# Reading a minibinder interface on a ChrR-like cupin

The target is a bacterial ChrR-like cupin domain-containing protein, possibly just one domain of it. Its site spans several strands and their neighbouring loops, including a largely nonpolar stretch near the end of the chain.

Target sequence: MQRVLILKELFDIAAHQDELSWEPFHPGVDIYRLYKDSESGAAAALLRYKPGASVPMHVHTGFEHIFVLSGSQTDENGEHQTGTLVINSPDTHHSVMSQAGCIVLAIWEKPVLLCQES

The starting design, a helical minibinder of 68 residues: NKQRERDAQNPNSILGIQKVLKEAKQFIKKYEQGSPKSPDTGYLKLDYKIAKEYYAKQQKKLAKAKAQ

This is the structural model for those sequences.
Amino acid sequence: MQRVLILKELFDIAAHQDELSWEPFHPGVDIYRLYKDSESGAAAALLRYKPGASVPMHVHTGFEHIFVLSGSQTDENGEHQTGTLVINSPDTHHSVMSQAGCIVLAIWEKPVLLCQES
Amino acid sequence: NKQRERDAQNPNSILGIQKVLKEAKQFIKKYEQGSPKSPDTGYLKLDYKIAKEYYAKQQKKLAKAKAQ
Repeated sequence: MQRVLILKELFDIAAHQDELSWEPFHPGVDIYRLYKDSESGAAAALLRYKPGASVPMHVHTGFEHIFVLSGSQTDENGEHQTGTLVINSPDTHHSVMSQAGCIVLAIWEKPVLLCQES
Repeated sequence: NKQRERDAQNPNSILGIQKVLKEAKQFIKKYEQGSPKSPDTGYLKLDYKIAKEYYAKQQKKLAKAKAQ
């Protein structure tokens, strides 16, 4: 990975999303990984929720910053529109859904513990 | 019960700590039970190590909360 990563025009990400190499993350949710520190597990990524997609209950072992770049997503605290920054403190847990779909910037201080159903 | 739900969202309450312990334990078990399909990427192995450390910290936190 380059020492400097530059993502331009994030406020217009919905128009440019097809330029990114999205990977599957969770059913209905794609990820574009920006970095992951090999010691702490600190990471950043873009997450793309298809309409109706959800992420089940998961635990934050460190701070999680979620910036809604496009669309909206809903958690136990309500619906968060484009331009909203949500900060989830360590030791919290929640589930997340997006009725209309969304793209968010996620920044994790430490890994999120998400139990996958196989 | 809404009071029980609020307590479970409090990371310093006994219920809140028990909730995150349950989730962390399930994560750890799923990783360990995923062999031979256990992913040997840097991400999942690191996450597993951090999950075990997190679980131990929360066990200590629970013991302290119960002693009060």

Every structure and every effect on binding described here is computed, and none is measured. Each round mutates the reference, meaning the best binder so far.

At the start, the binder's second helix lies against target V59, H93, L113 and L114. Its third helix runs from target K36 past P111 and T61 to D91.

## The contacts at target K36, L113 and D91

Does D47->Q help, hurt, or make no difference? It is predicted to be neutral, so the reference stays. On the third helix, D47 forms a salt bridge with target K36 and rests on target P111. Glutamine keeps the P111 contact and hydrogen-bonds to the backbone of target V112, while binder D40 takes over the salt bridge. Binder E23 and Y43 also gain hydrogen bonds to the target backbone, and the exchanges seem to balance.

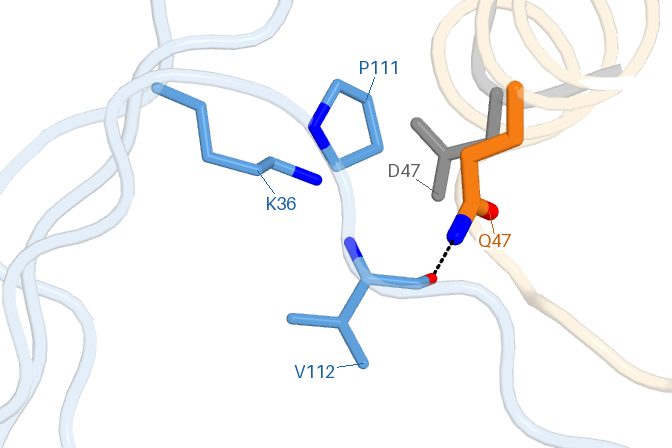
D47->Q beside target K36, P111 and V112, with the old side chain gray, the new one orange and target residues blue. Each close-up shows one of several predicted models, with close polar atoms joined by dashes; the description keeps to bonds found in a majority of the models.

In which direction does F27->H move binding? Downward, in the prediction. F27 sits on the second helix against target L113 and L114, and with histidine there the binder has no reliable placement. A smaller, more polar ring is probably a poor partner for two leucines.

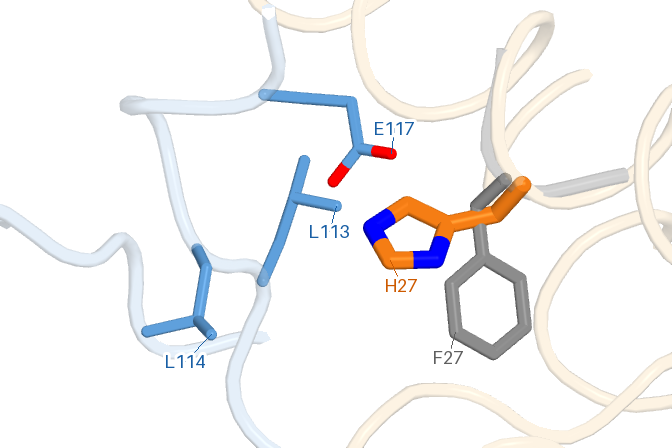
F27->H near target L113, L114 and E117, with the old binder laid onto the new pose.

How does a variant with F27->L, Y43->D and Y54->K stack up against the reference? Its predicted binding falls behind. The mutations remove three aromatic rings: F27 from the target leucines, Y43 from target R33 and K36, and Y54 from target V59, T61 and D91. Lost packing is a plausible cause, but the new pose is uncertain and no single mutation can be blamed.

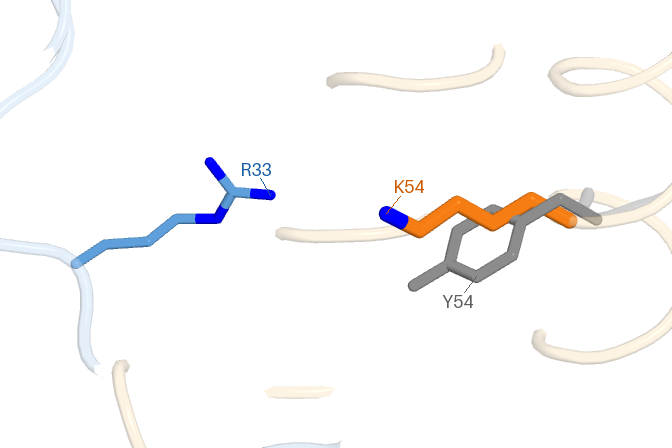
Y54->K near target R33, with the old binder superimposed on the new pose.

Is Q58->Y an upgrade or a downgrade? A predicted downgrade. Q58, on the third helix, hydrogen-bonds to target D91. A bulky, rigid tyrosine may be unable to reproduce that bond, though the modelled complex is too uncertain to show where the ring goes.

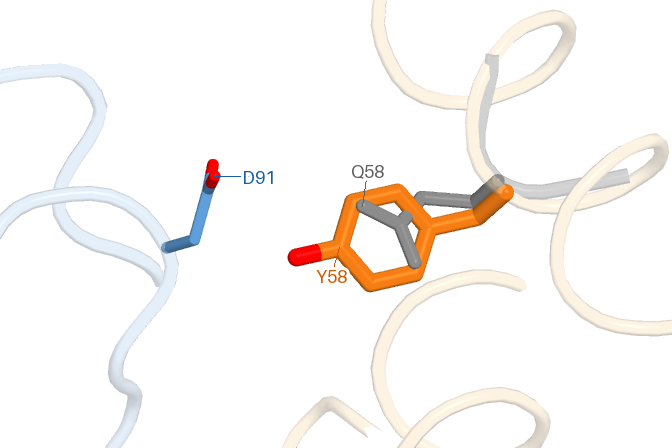
Q58->Y and target D91, with the old binder overlaid on the new pose.

## Along the second and third helices

What happens to binding with E23->Y? It is predicted to go up, and this variant becomes the reference. On the second helix, E23 packs against target V59, whereas tyrosine reaches target M57 and H93 as well. The broad ring probably covers more of this partly nonpolar surface.

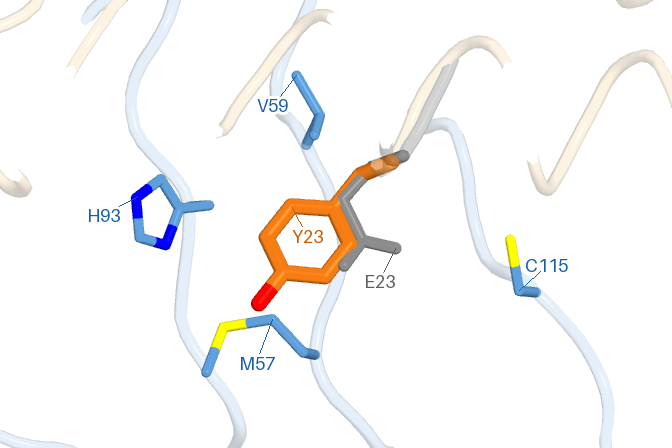
E23->Y among target M57, V59, H93 and C115.

How would you rate A24->G, F27->G and Y54->R together? They hurt predicted binding severely. A24 only grazes target L113, but F27 and Y54 both pack against nonpolar target side chains, and no dependable pose emerges for the variant. Glycine strips away side chains and tends to destabilize helices, while arginine brings a charge to the position beside target V59. Any of these could contribute.

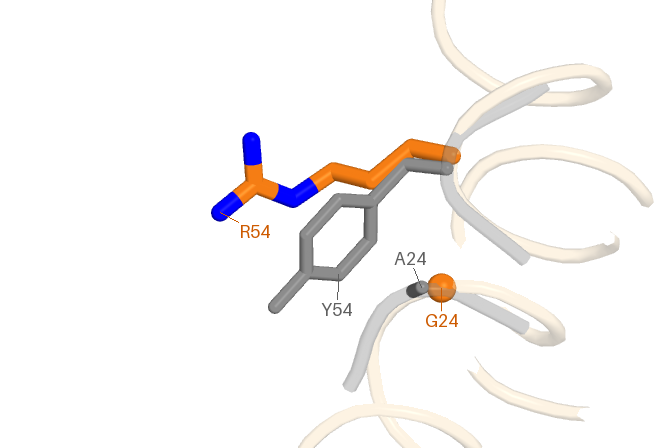
Y54->R and A24->G, with the old binder laid onto the new pose and no target residue near enough to draw.

Which way does binding shift with D47->I? Neither way, as computed, and the mutation is not kept. Isoleucine still packs on target P111 but cannot pair with target K36. Binder D40 again supplies that salt bridge, and binder Y43 gains contact with target G41. This suggests that the charge at position 47 is replaceable.

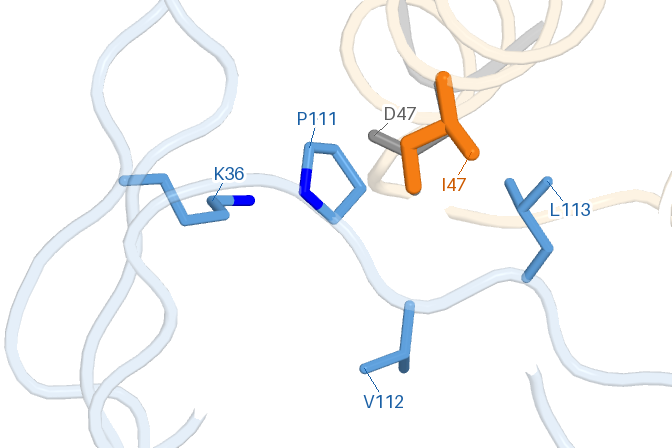
D47->I beside target K36, P111, V112 and L113.

## The edges of the interface

Where does K30->Q stand against the reference? Ahead on predicted binding, so it is carried forward with Y23. In the reference, K30 on the second helix only brushes target Q116. Glutamine packs against target C115 and Q116 and hydrogen-bonds to the Q116 backbone. A shorter, neutral amide seems to fit this loop more closely.

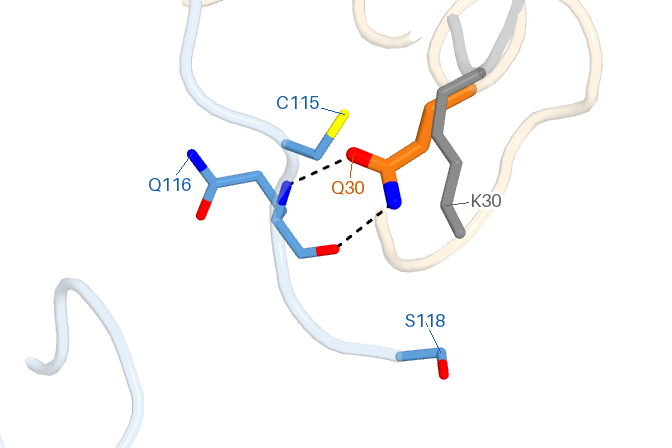
K30->Q beside target C115, Q116 and S118.

Is Q9->S a step up or a step down? The prediction is a sideways move, and the reference holds. Q9, on the first helix, makes only glancing contact with target H93, and serine makes no consistent contact with the target. There is apparently little to lose here.

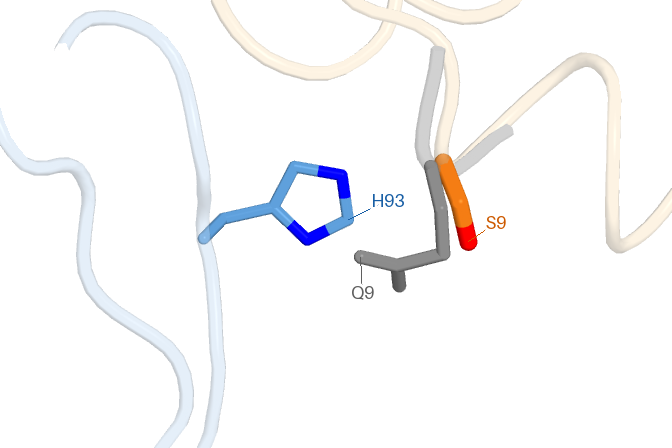
Q9->S near target H93.

What becomes of binding with P11->R? It is expected to stay put, so proline remains. P11 lies in a binder loop against target D91. Arginine finds no stable partner despite that acid, and binder A8 loses its backbone hydrogen bond to target H93. The contacts do not explain why these losses cost so little.

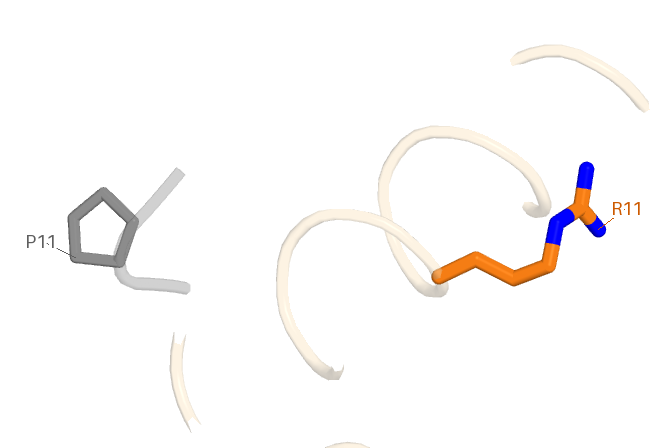
P11->R, with the old binder superimposed on the new pose and no target residue close enough to show.

## The third helix and its neighbours

Does Q58->Y help, hurt or do nothing once Y23 and Q30 are in place? It hurts predicted binding badly. The glutamine that hydrogen-bonds to target D91 is gone, and again the binder cannot be placed with confidence. Losses in two backgrounds suggest that tyrosine suits this position poorly.

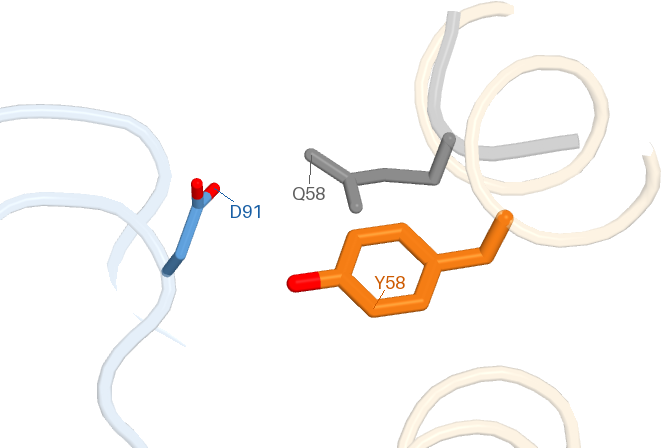
Q58->Y beside target D91.

Does L46->Y send binding upward or downward? The prediction shows no clear change, and leucine stays. Both side chains rest on target loop residues S38 and E39, and the variant adds a contact between binder I50 and target S40. This polar loop seems to offer little reward for a larger ring.

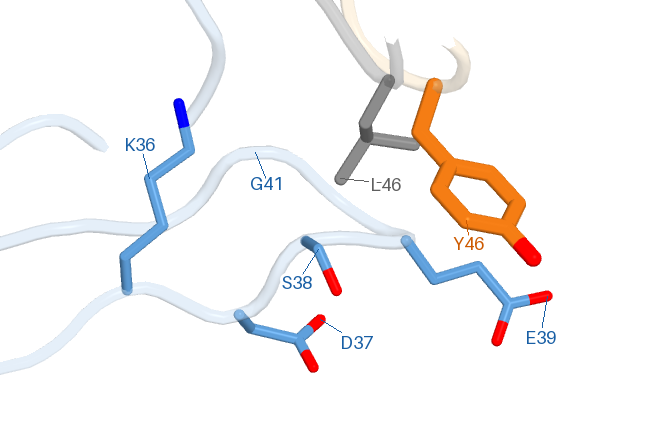
L46->Y beside target K36, D37, S38, E39 and G41.

How does Y54->F compare with the reference? It is far ahead on predicted binding and becomes the new reference. Removing the hydroxyl gives up a hydrogen bond to target D91, yet the ring still packs on target V59, T61 and D91. Elsewhere, binder P11 meets target T92, binder K19 meets target M57, and binder Y23 hydrogen-bonds to the M57 backbone. One reading is that taking the hydroxyl out of water costs more than its bond repays, and that the binder settles better without it.

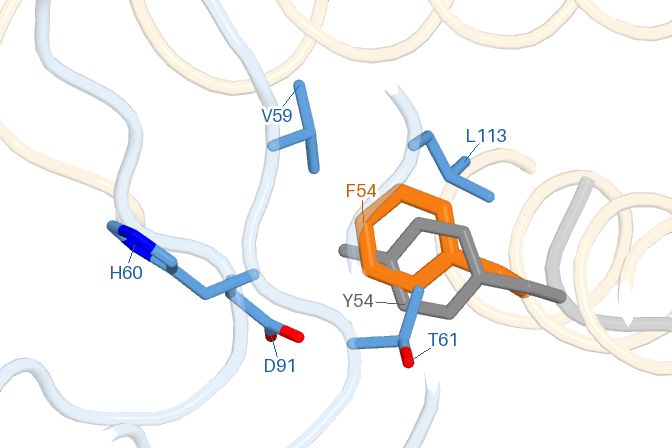
Y54->F among target V59, H60, T61, D91 and L113.

Would you call F54->H an upgrade or a downgrade? It is a large predicted downgrade. Histidine restores the hydrogen bond to target D91 and keeps touching target T61, but no longer packs on target V59 or D91. Binder K19 lets go of target M57, and binder Y23 trades its M57 hydrogen bond and its packing on target H58 for contact with target H93. Taken together, tyrosine, phenylalanine and histidine suggest that nonpolar packing matters more here than a bond to D91.

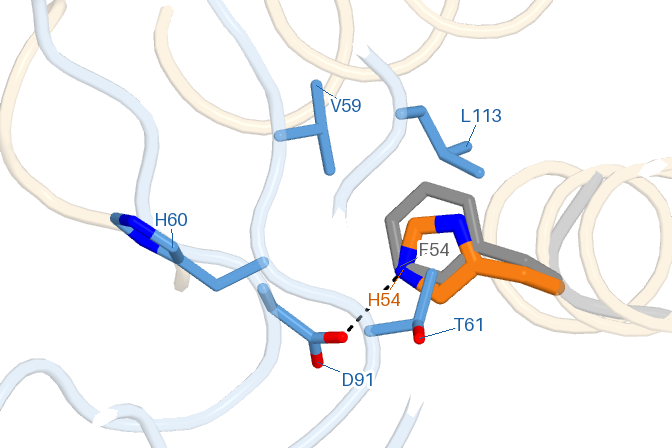
F54->H among target V59, H60, T61, D91 and L113.

## The surface from target M57 to L113

What happens when K19->I, Y23->E and D47->Q come together? Predicted binding rises, and all three enter the reference. On the second helix, isoleucine keeps the lysine's contact with target H93 but not with target M57. Glutamate, back at position 23, packs on target M57, V59 and C115, giving up the tyrosine's hydrogen bonds to the target backbone and its contact with target H58. Q47 again bonds to the backbone of target V112, as binder D40 pairs with target K36 and binder Y43 engages target G41.

The credit cannot be divided. In the starting design, D47->Q alone is neutral and tyrosine beats glutamate at 23, which makes I19 a tempting explanation. But it is never tried alone, and the background has changed.

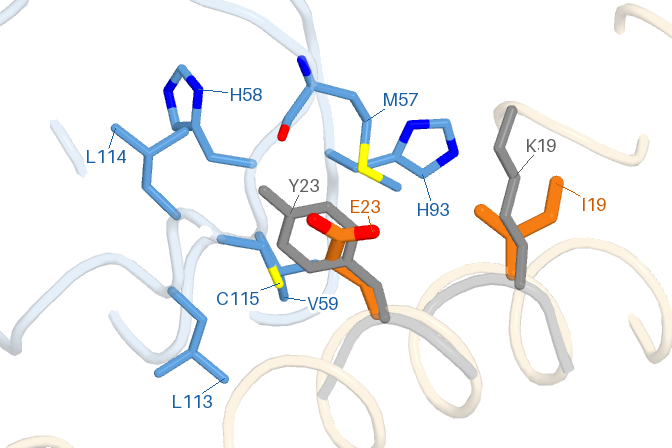
Y23->E and K19->I beside target M57, H58, V59, H93, L113, L114 and C115.

Is A51->R helpful, harmful or neutral? It is very harmful to predicted binding. A51 sets its methyl group from the third helix against target L113, and the arginine variant yields no trustworthy pose. There is probably too little room for a long, charged side chain.

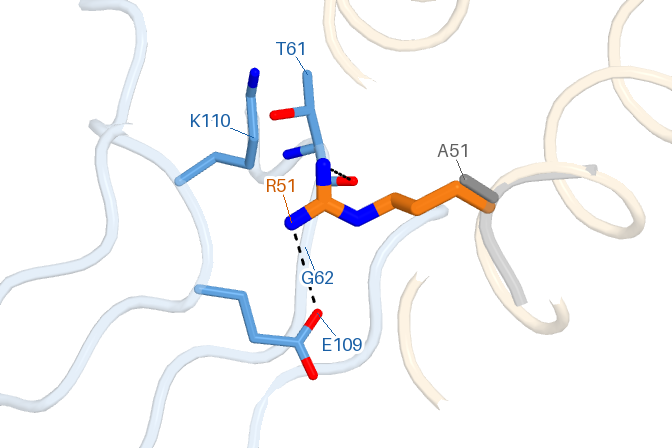
A51->R near target T61, G62, E109 and K110, with the old binder overlaid on the new pose.

In which direction does A51->Y take binding? Steeply downward in the prediction, so alanine stays. Tyrosine keeps the contact with target L113, adds target T61 and hydrogen-bonds to the backbones of target V59 and L113, while binder I19 gains target M57. However, binder E23 and Q26 lose target C115, and binder F27 loses target L114. The ring may wedge the second helix away from this loop, which would outweigh its own new contacts.

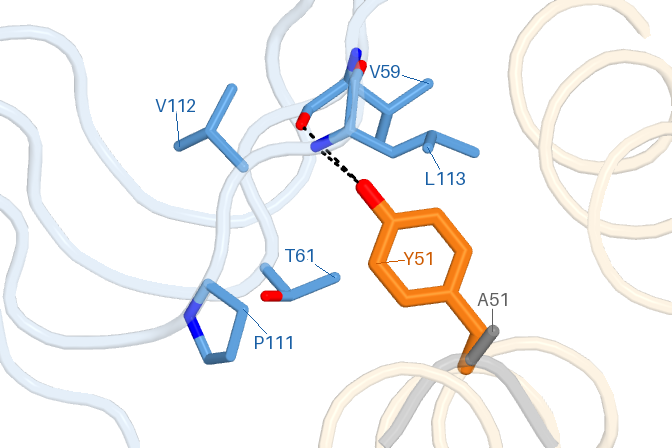
A51->Y among target V59, T61, P111, V112 and L113.

## The whole interface

The best design overall comes from the round combining K19->I, Y23->E and D47->Q. It differs from the start by K19->I, K30->Q, D47->Q and Y54->F. Its predicted binding is far better than that of the starting design, and its interface is modelled with confidence.

Its sequence: NKQRERDAQNPNSILGIQIVLKEAKQFIKQYEQGSPKSPDTGYLKLQYKIAKEFYAKQQKKLAKAKAQ

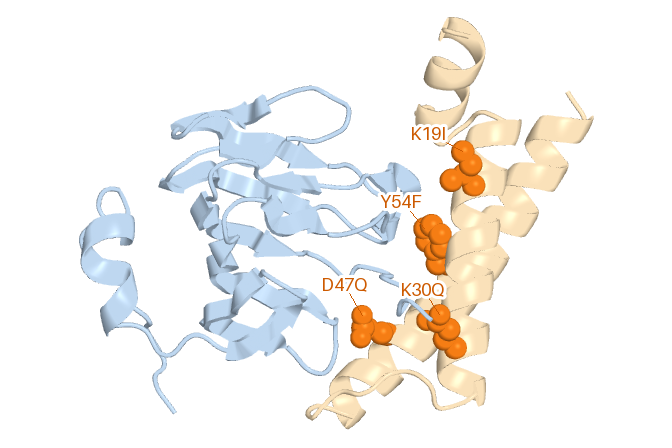
The final complex, with the target pale blue, the binder pale orange and side chains that differ from the start as orange spheres.

What does this target want from a binder? The predictions favor a nonpolar centre, with binder F54 against target V59 and T61, binder F27 against target L113 and L114, and a small alanine at 51 against target L113. Around that centre they favor neutral amides, with binder Q30 bonding to the backbone of target Q116 and binder Q58 to target D91. In the best design, binder K57 and K61 also form salt bridges with that aspartate.

Binder position 23 is less settled: tyrosine is favored as a single mutation, yet the best design has glutamate there alongside I19. Positions 9, 11, 46 and 47 tolerate the replacements tried, with binder D40 pairing with target K36 whenever 47 loses its charge. The predictions argue against bulk at 51, tyrosine at 58, and polar rings at 27 or 54, and against accepting a new hydrogen bond at the expense of packing in the centre.